The target is a phosphotransferase from Streptomyces.

Target sequence: MLVTAEPPLPAAWWSDLRMALVHLSAVHTDRTAVRQAYLDRAMPKYLAFLGGPVPTTPPSWSTAHGDLHWANLVGPELGILDWEGWGTAPAGYDAALLHAYSLGVPETAERLRHELSAILDSEEGRFAELVVTTELLQSAERGDNVELVPALRRRAGEVWHRMRAGAWPVAERTDQRQREGRNQWD

Starting minibinder: SREELKRELQELAKDNGPNFDVEFEFLDDDNDISITFSPKPDSDADDDEDSDLMALLFSELLRYEREQRR

Computed backbone of the complex, before any changes:
């Protein structure tokens, strides 16, 4: 797990990560990393604290590493390890997962949101953040990373608020969400 | 060169993933490459073999991309 954001990782490492995720999303496969049935079952259960029904259908699907946490990343030259879980997932899944694992180190989480803004600051990225929150809250019930739970819940609330605020103009919420999602997906 | 990368990836796939047909396509002018994995007919390809192949191919792709930058 990365404990410092600044000195250990050069700028090239971050640009390599961005490019790696772009290349990976172009891979075609029948492997599944995240199933729609899981989202339908788990998201309502673990995100109930948000106070309203959350969507469980991803805006889109793409190929992901599936287990992108800091122990699977090598530096100073980027290497990505442990591909046993790779396959299709909600678009933006890898970026959202790595961001979630970084919530205990605010500087690193901010760096990720900056470097991967094209993914995270999008309709796909916001949905993916809710998916990874679901999985990590489920893991916390088994005792994994329980210290992350307050940050996960706080971040999910922020993401949920942005999803709803962007989608709810005075008269045409759906139209506003589509226009804002397109503008945020540069 | 893109042809050289494609050849290297194809050789790696042949040597390390005999139960898969792997196709590579360069996308337009974006320098992106599309990789498609298809199990060969009547093969017993498994998840470990697929994952090892993906790790190897993706590592080579990253190495190539680094060599193309200043």
């Amino acid at each position: 797990m990365l404990v410092t954001a600044e000195p250990p990782l050069p700028a090239a490492w971050w640009s390599d990560l961005r490019m790696a995720l772009v290349h990976l999303s172009a891979v075609h496969t029948d492997r599944t990393a995240v199933r729609q049935a899981y989202l339908d079952r788990a998201m309502p259960k673990y995100l109930a604290f948000l106070g309203g029904p959350v969507p469980t259908t991803p805006p889109s699907w793409s190929t992901a590493h599936g287990d992108l946490h800091w122990a699977n990343l090598v530096g100073p030259e980027l290497g990505i390890l442990d591909w046993e879980g790779w396959g299709t997932a909600p678009a933006g899944y890898d970026a959202a997962l790595l961001h979630a694992y970084s919530l205990g180190v605010p500087e690193t989480a901010e760096r990720l949101r900056h470097e991967l803004s094209a993914i995270l600051d999008s309709e796909e990225g916001r949905f993916a953040e809710l998916v990874v929150t679901t999985e990590l809250l489920q893991s916390a019930e088994r005792g994994d990373n329980v210290e992350l739970v307050p940050a996960l819940r706080r971040r999910a609330g922020e993401v949920w608020h942005r999803m709803r605020a962007g989608a709810w103009p005075v008269a045409e919420r759906t139209d506003q969400r589509q226009r804002e999602g397109r503008n945020q997906w540069d | 060169s893109r042809e050289e990368l494609k050849r290297e990836l194809q050789e790696l796939a042949k040597d390390n993933g005999p139960n898969f047909d792997v196709e590579f396509e360069f996308l337009d002018d974006d320098n992106d490459i599309s990789i498609t994995f298809s199990p060969k007919p009547d093969s017993d390809a498994d998840d470990d073999e697929d994952s090892d192949l993906m790790a190897l191919l993706f590592s080579e792709l990253l190495r190539y991309e680094r060599e193309q930058r200043r």

Every structure and binding outcome here is a computed prediction, untested by experiment.

True or false: changing binder M to Q at position 54 makes it bind less tightly than the reference, our best design so far. True, and the predicted loss is large. M54, on the binder's second helix, packs against target V27, W83 and W86. Glutamine yields no reliable pose, probably because its polar amide suits these greasy neighbours poorly. M54 stays.

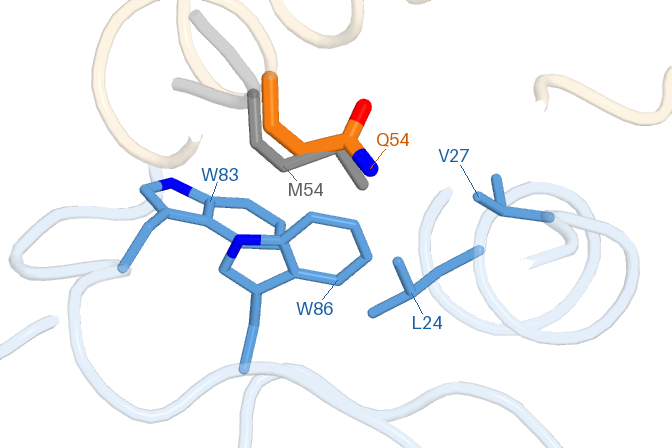
M to Q at position 54, with the old side chain gray, the new one orange, and target L24, V27, W83 and W86 blue. The close-ups each come from a single predicted structure, whose polar contacts are dashed; the text counts only contacts that most of the models share.

Should we expect F to Y at position 58 to boost binding? No, expect a decline. One helical turn along, binder F58 nestles among target A20, H23, L24 and W83. Tyrosine cannot be modelled in a convincing pose, perhaps because its hydroxyl lacks room or a partner. We keep phenylalanine.

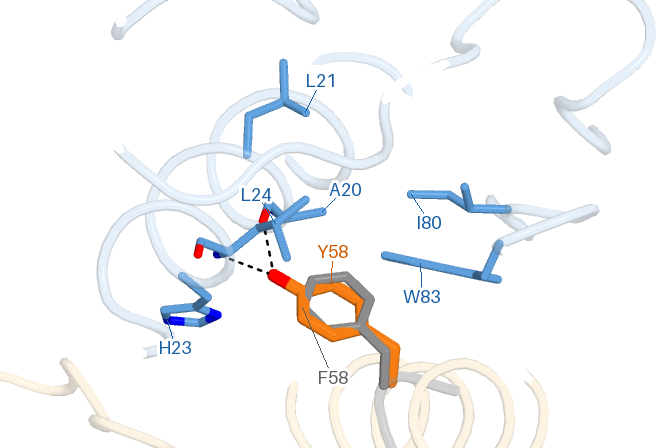
F to Y at position 58, beside target A20, H23, L24 and W83.

Would the binder do better or worse after S to N at position 34? Neither, predicted binding is similar. On the binder's second strand, S34 hydrogen-bonds to target H28 and the backbone of A26. Asparagine merely rests against H28, suggesting those bonds are dispensable. The reference stands.

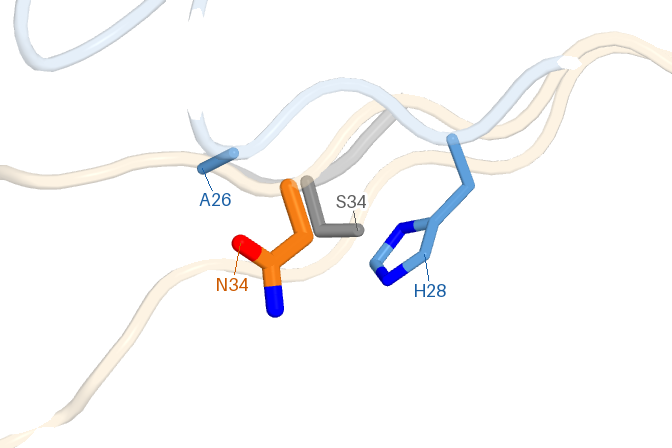
S to N at position 34, beside target A26 and H28.

Are D to I at position 32 and F to M at position 37, together, deleterious to binding? No, the predicted advantage is large. Both lie on that same strand. Binder D32 only grazes target V22 and H23, whereas the nonpolar isoleucine packs against both. M37 keeps phenylalanine's contact with target W86 and adds a backbone-to-backbone hydrogen bond with H28. Either could help, and neither is tested alone. This pair becomes the reference.

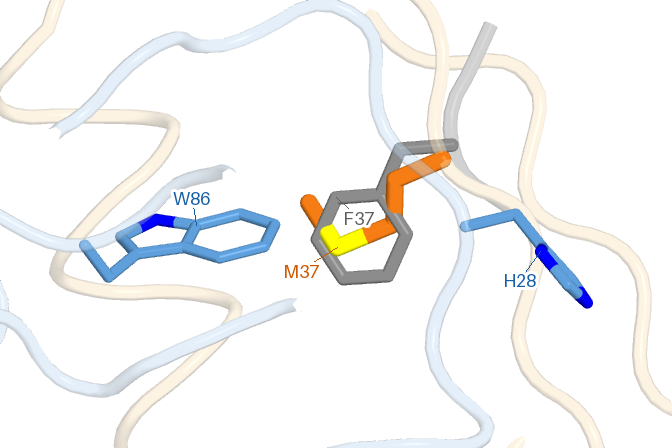
F to M at position 37, beside target H28 and W86.

Is binding worse or better with S to G at position 51? Neither, the prediction hardly moves. Binder S51, on the second helix, hydrogen-bonds to the backbone of target W83 and touches W83 and E84. Glycine, lacking a side chain, scarcely reaches them. Elsewhere, binder E65 leaves target H23, but F58 gains V27 and R66 forms a salt bridge with D16, possibly compensating. Serine remains.

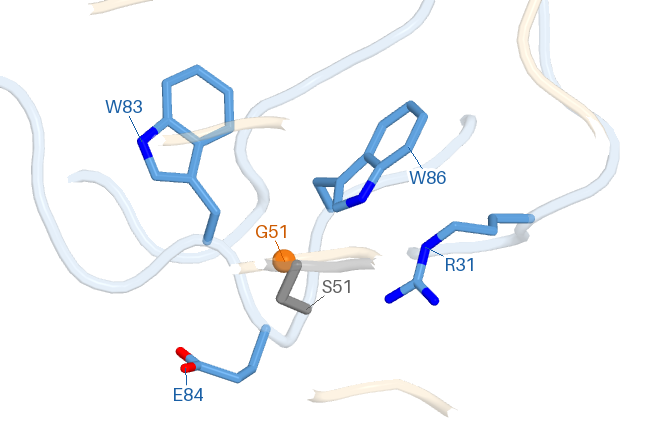
S to G at position 51, beside target W83, E84 and W86.

What do you think: does D to Y at position 50 push affinity up or down? Up, by prediction. Binder D50, also on the second helix, makes a salt bridge with target R31 and a hydrogen bond with W86. Tyrosine gives these up but still packs against both residues, and hydrogen-bonds to target T29 and D30. Binder L62 also picks up target I80. The longer reach may help, as may removing a negative charge near D30. Y50 joins the reference.

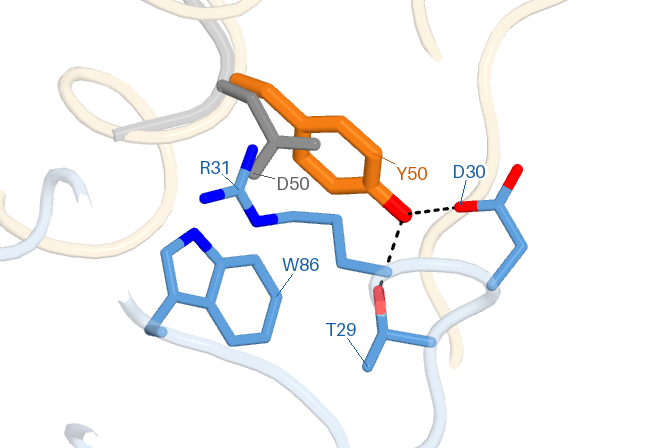
D to Y at position 50, beside target T29, D30, R31 and W86.

True or false: I to V at position 33, with S to G at position 51, weakens binding. True, predicted binding falls. On the binder's strand, either residue at 33 only brushes target H23 and A26. G51 again gives up the bond to W83, and Y50 loses its bonds to T29 and D30, though it gains one to W86. Glycine was neutral before Y50 arrived, so the cause could be valine, glycine in its new setting, or both. Neither is kept.

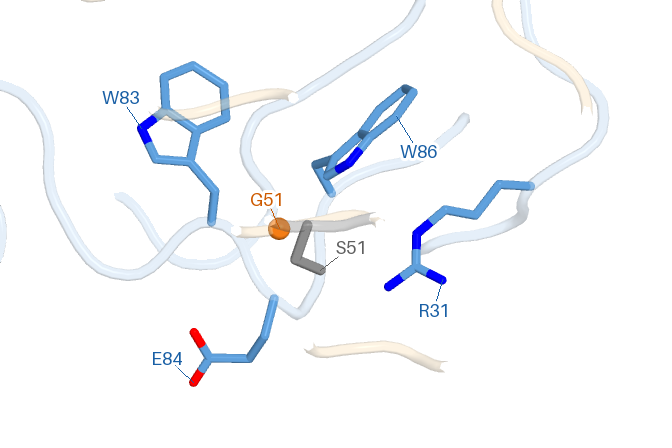
S to G at position 51, beside target R31, W83, E84 and W86.

Should we expect S to T at position 38 to boost binding? No, a decline is predicted. Neither residue at this position on the binder's second strand holds a lasting contact with the target, so the contacts do not explain the loss. S38 stays.

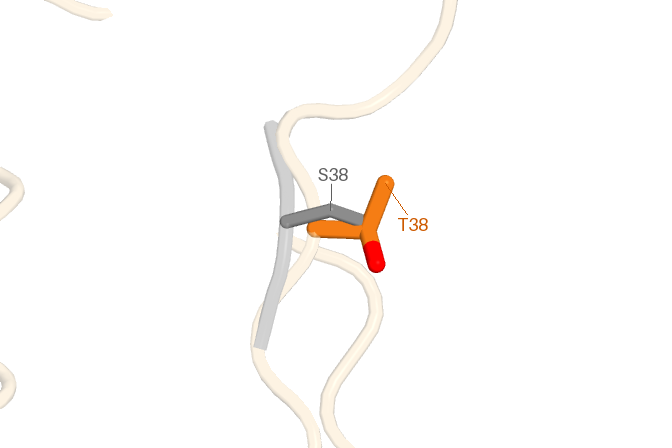
S to T at position 38, with no target residue near enough to draw.

Would binding be better or worse after E to K at position 8? Neither, it is expected to be similar. This reverses a charge on the binder's first helix, where neither side chain steadily engages the target, which probably explains the indifference. We leave E8 alone.

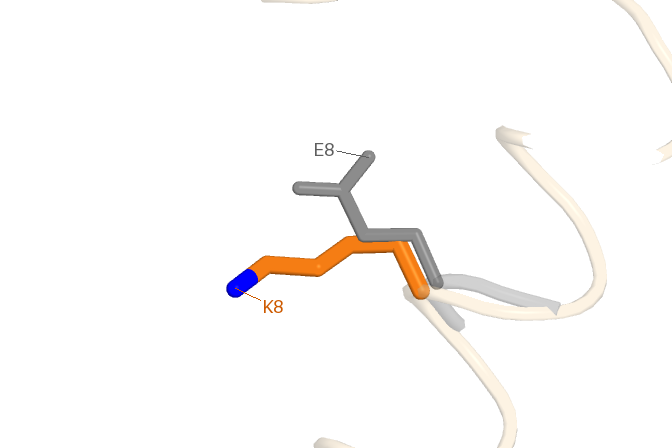
E to K at position 8, with no target residue within drawing range.

Is S to T at position 38, combined with S to A at position 43, deleterious? Yes, according to the prediction. Binder position 43 lies in a loop, and neither site has a stable target contact before or after, although binder L62 slips off target I80. Threonine alone already fares worse, so it may be responsible, and alanine does not rescue it. Both are dropped.

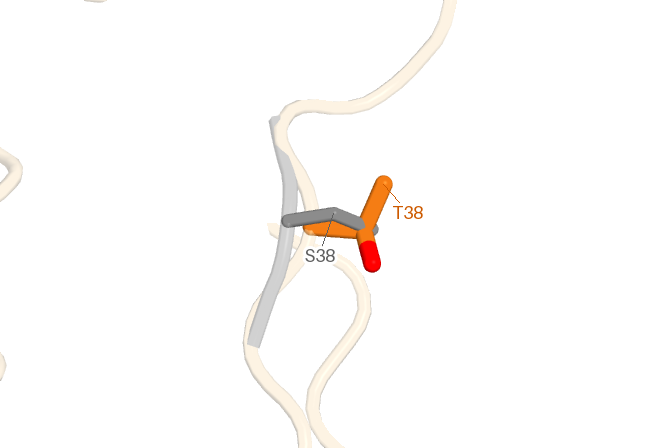
S to T at position 38, with no target residue close enough to show.

Is binding worse or better with Y to T at position 50 and F to L at position 58? Worse, as modelled. Of tyrosine's partners on the target, threonine retains only R31. Leucine keeps A20 and W83 but loses H23 and L24. Binder I32, S34 and L62 each shed a contact too, while R66 gains a salt bridge with D16. The thinner interface may explain the decline, but we cannot single out either edit. The reference holds.

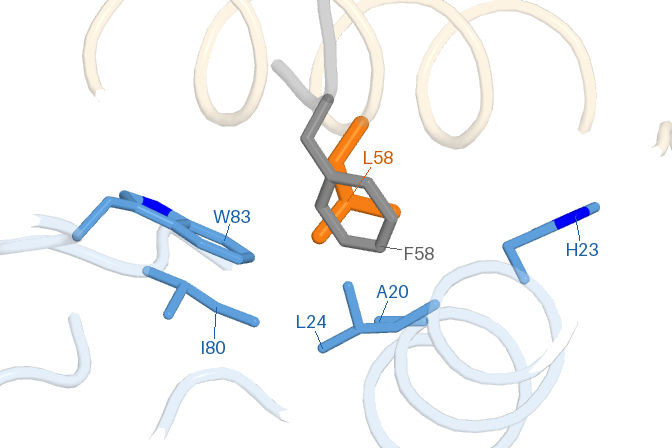
F to L at position 58, beside target A20, H23, L24 and W83.

In your opinion, does L to M at position 62 push affinity up or down? Neither direction, the prediction suggests. On the binder's second helix, L62 packs against target A20 and I80. Methionine, also nonpolar, keeps only A20, so touching I80 appears optional. Leucine stays.

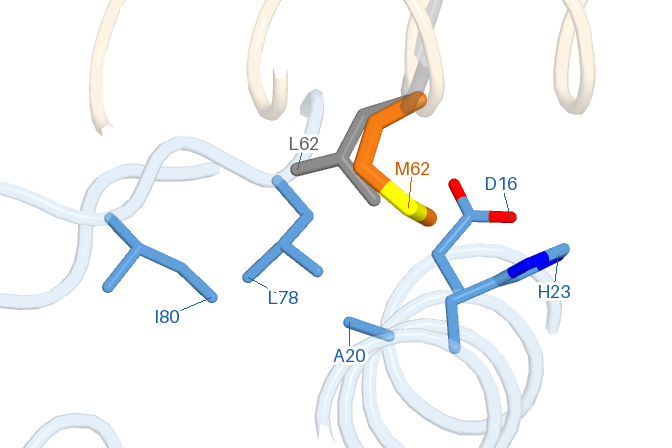
L to M at position 62, beside target A20 and I80.

True or false: Y to S at position 50, with F to M at position 58, loosens binding. False, predicted binding is roughly equal. Serine gives up target T29 and D30 but hydrogen-bonds to R31 and W86. Methionine, like leucine, keeps only A20 and W83, so losing H23 and L24 need not be costly. New contacts from binder L62 to target D16 and L78, and from E65 to M19, may offset the losses. The pair is not adopted.

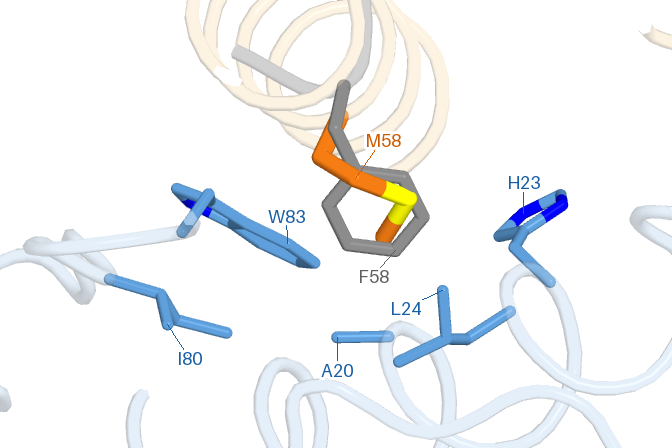
F to M at position 58, beside target A20, H23, L24 and W83.

Should we expect Y to S at position 50, alone, to boost binding? No, expect no real change. Binder S50 again trades tyrosine's hydrogen bonds for bonds to target R31 and W86. So the aromatic ring seems unnecessary, and the earlier gain may owe something to removing aspartate. The similar result with either F58 or M58 also suggests methionine is tolerated there, at least alongside S50. We retain Y50.

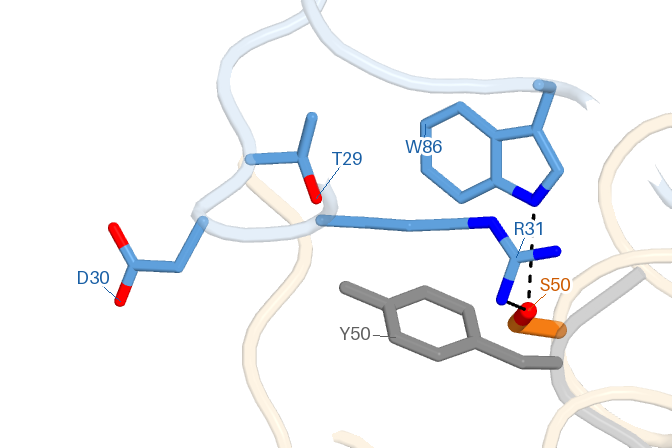
Y to S at position 50, beside target T29, D30, R31 and W86.

Would the binder do better or worse after L to V at position 61? Neither, predicted binding is much the same. Both side chains pack against target H23 from the binder's second helix, so the shorter one apparently suffices. L61 remains.

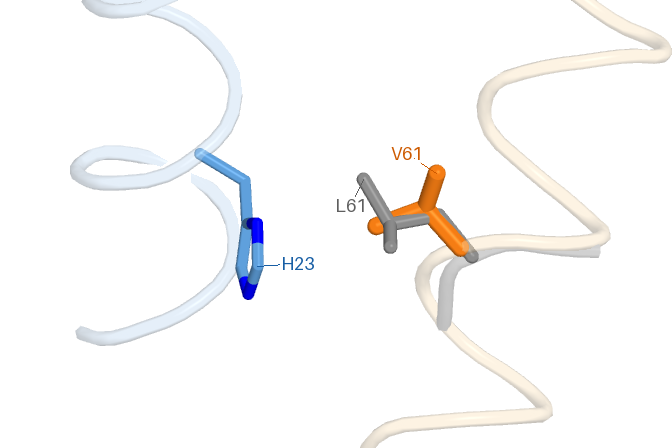
L to V at position 61, beside target H23.

The best design comes from the sixth round and carries I32, M37 and Y50. It is predicted to bind far better than the start, with a confidently modelled interface.

Final sequence: SREELKRELQELAKDNGPNFDVEFEFLDDDNIISITMSPKPDSDADDDEYSDLMALLFSELLRYEREQRR

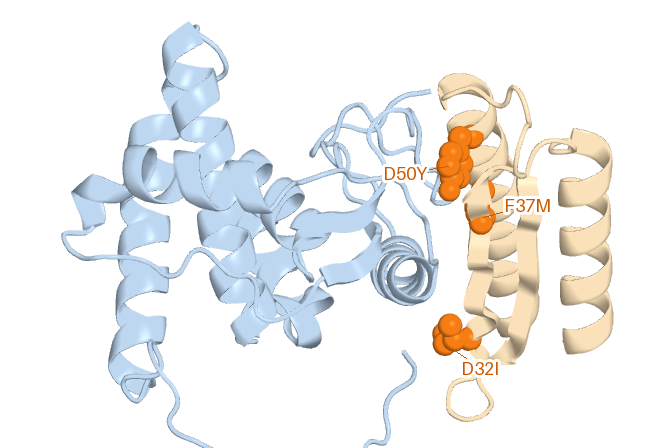
The final complex, with the target pale blue, the binder pale orange, and side chains that differ from the start as orange spheres.

What, then, does this target want? The predictions favor a binder strand whose backbone, at 35 and 37, pairs with target A26 and H28, with nonpolar I32 and M37 together against V22, H23 and W86. Alongside it, they favor a helix with nonpolar side chains at 54 and 58: methionine against target V27, W83 and W86, and phenylalanine, or perhaps methionine, against A20 and W83. Binder position 50 does well with an uncharged hydrogen-bonding residue, tyrosine or serine. Salt bridges from binder D47 to target R31 and from R69 to D16 flank this core, though neither position is varied.

Binder positions 8, 34, 61 and 62 tolerate the substitutions tried. The predictions argue against glutamine at 54, tyrosine at 58, aspartate at 50 and threonine at 38, and against pairing V33 with G51 or T50 with L58.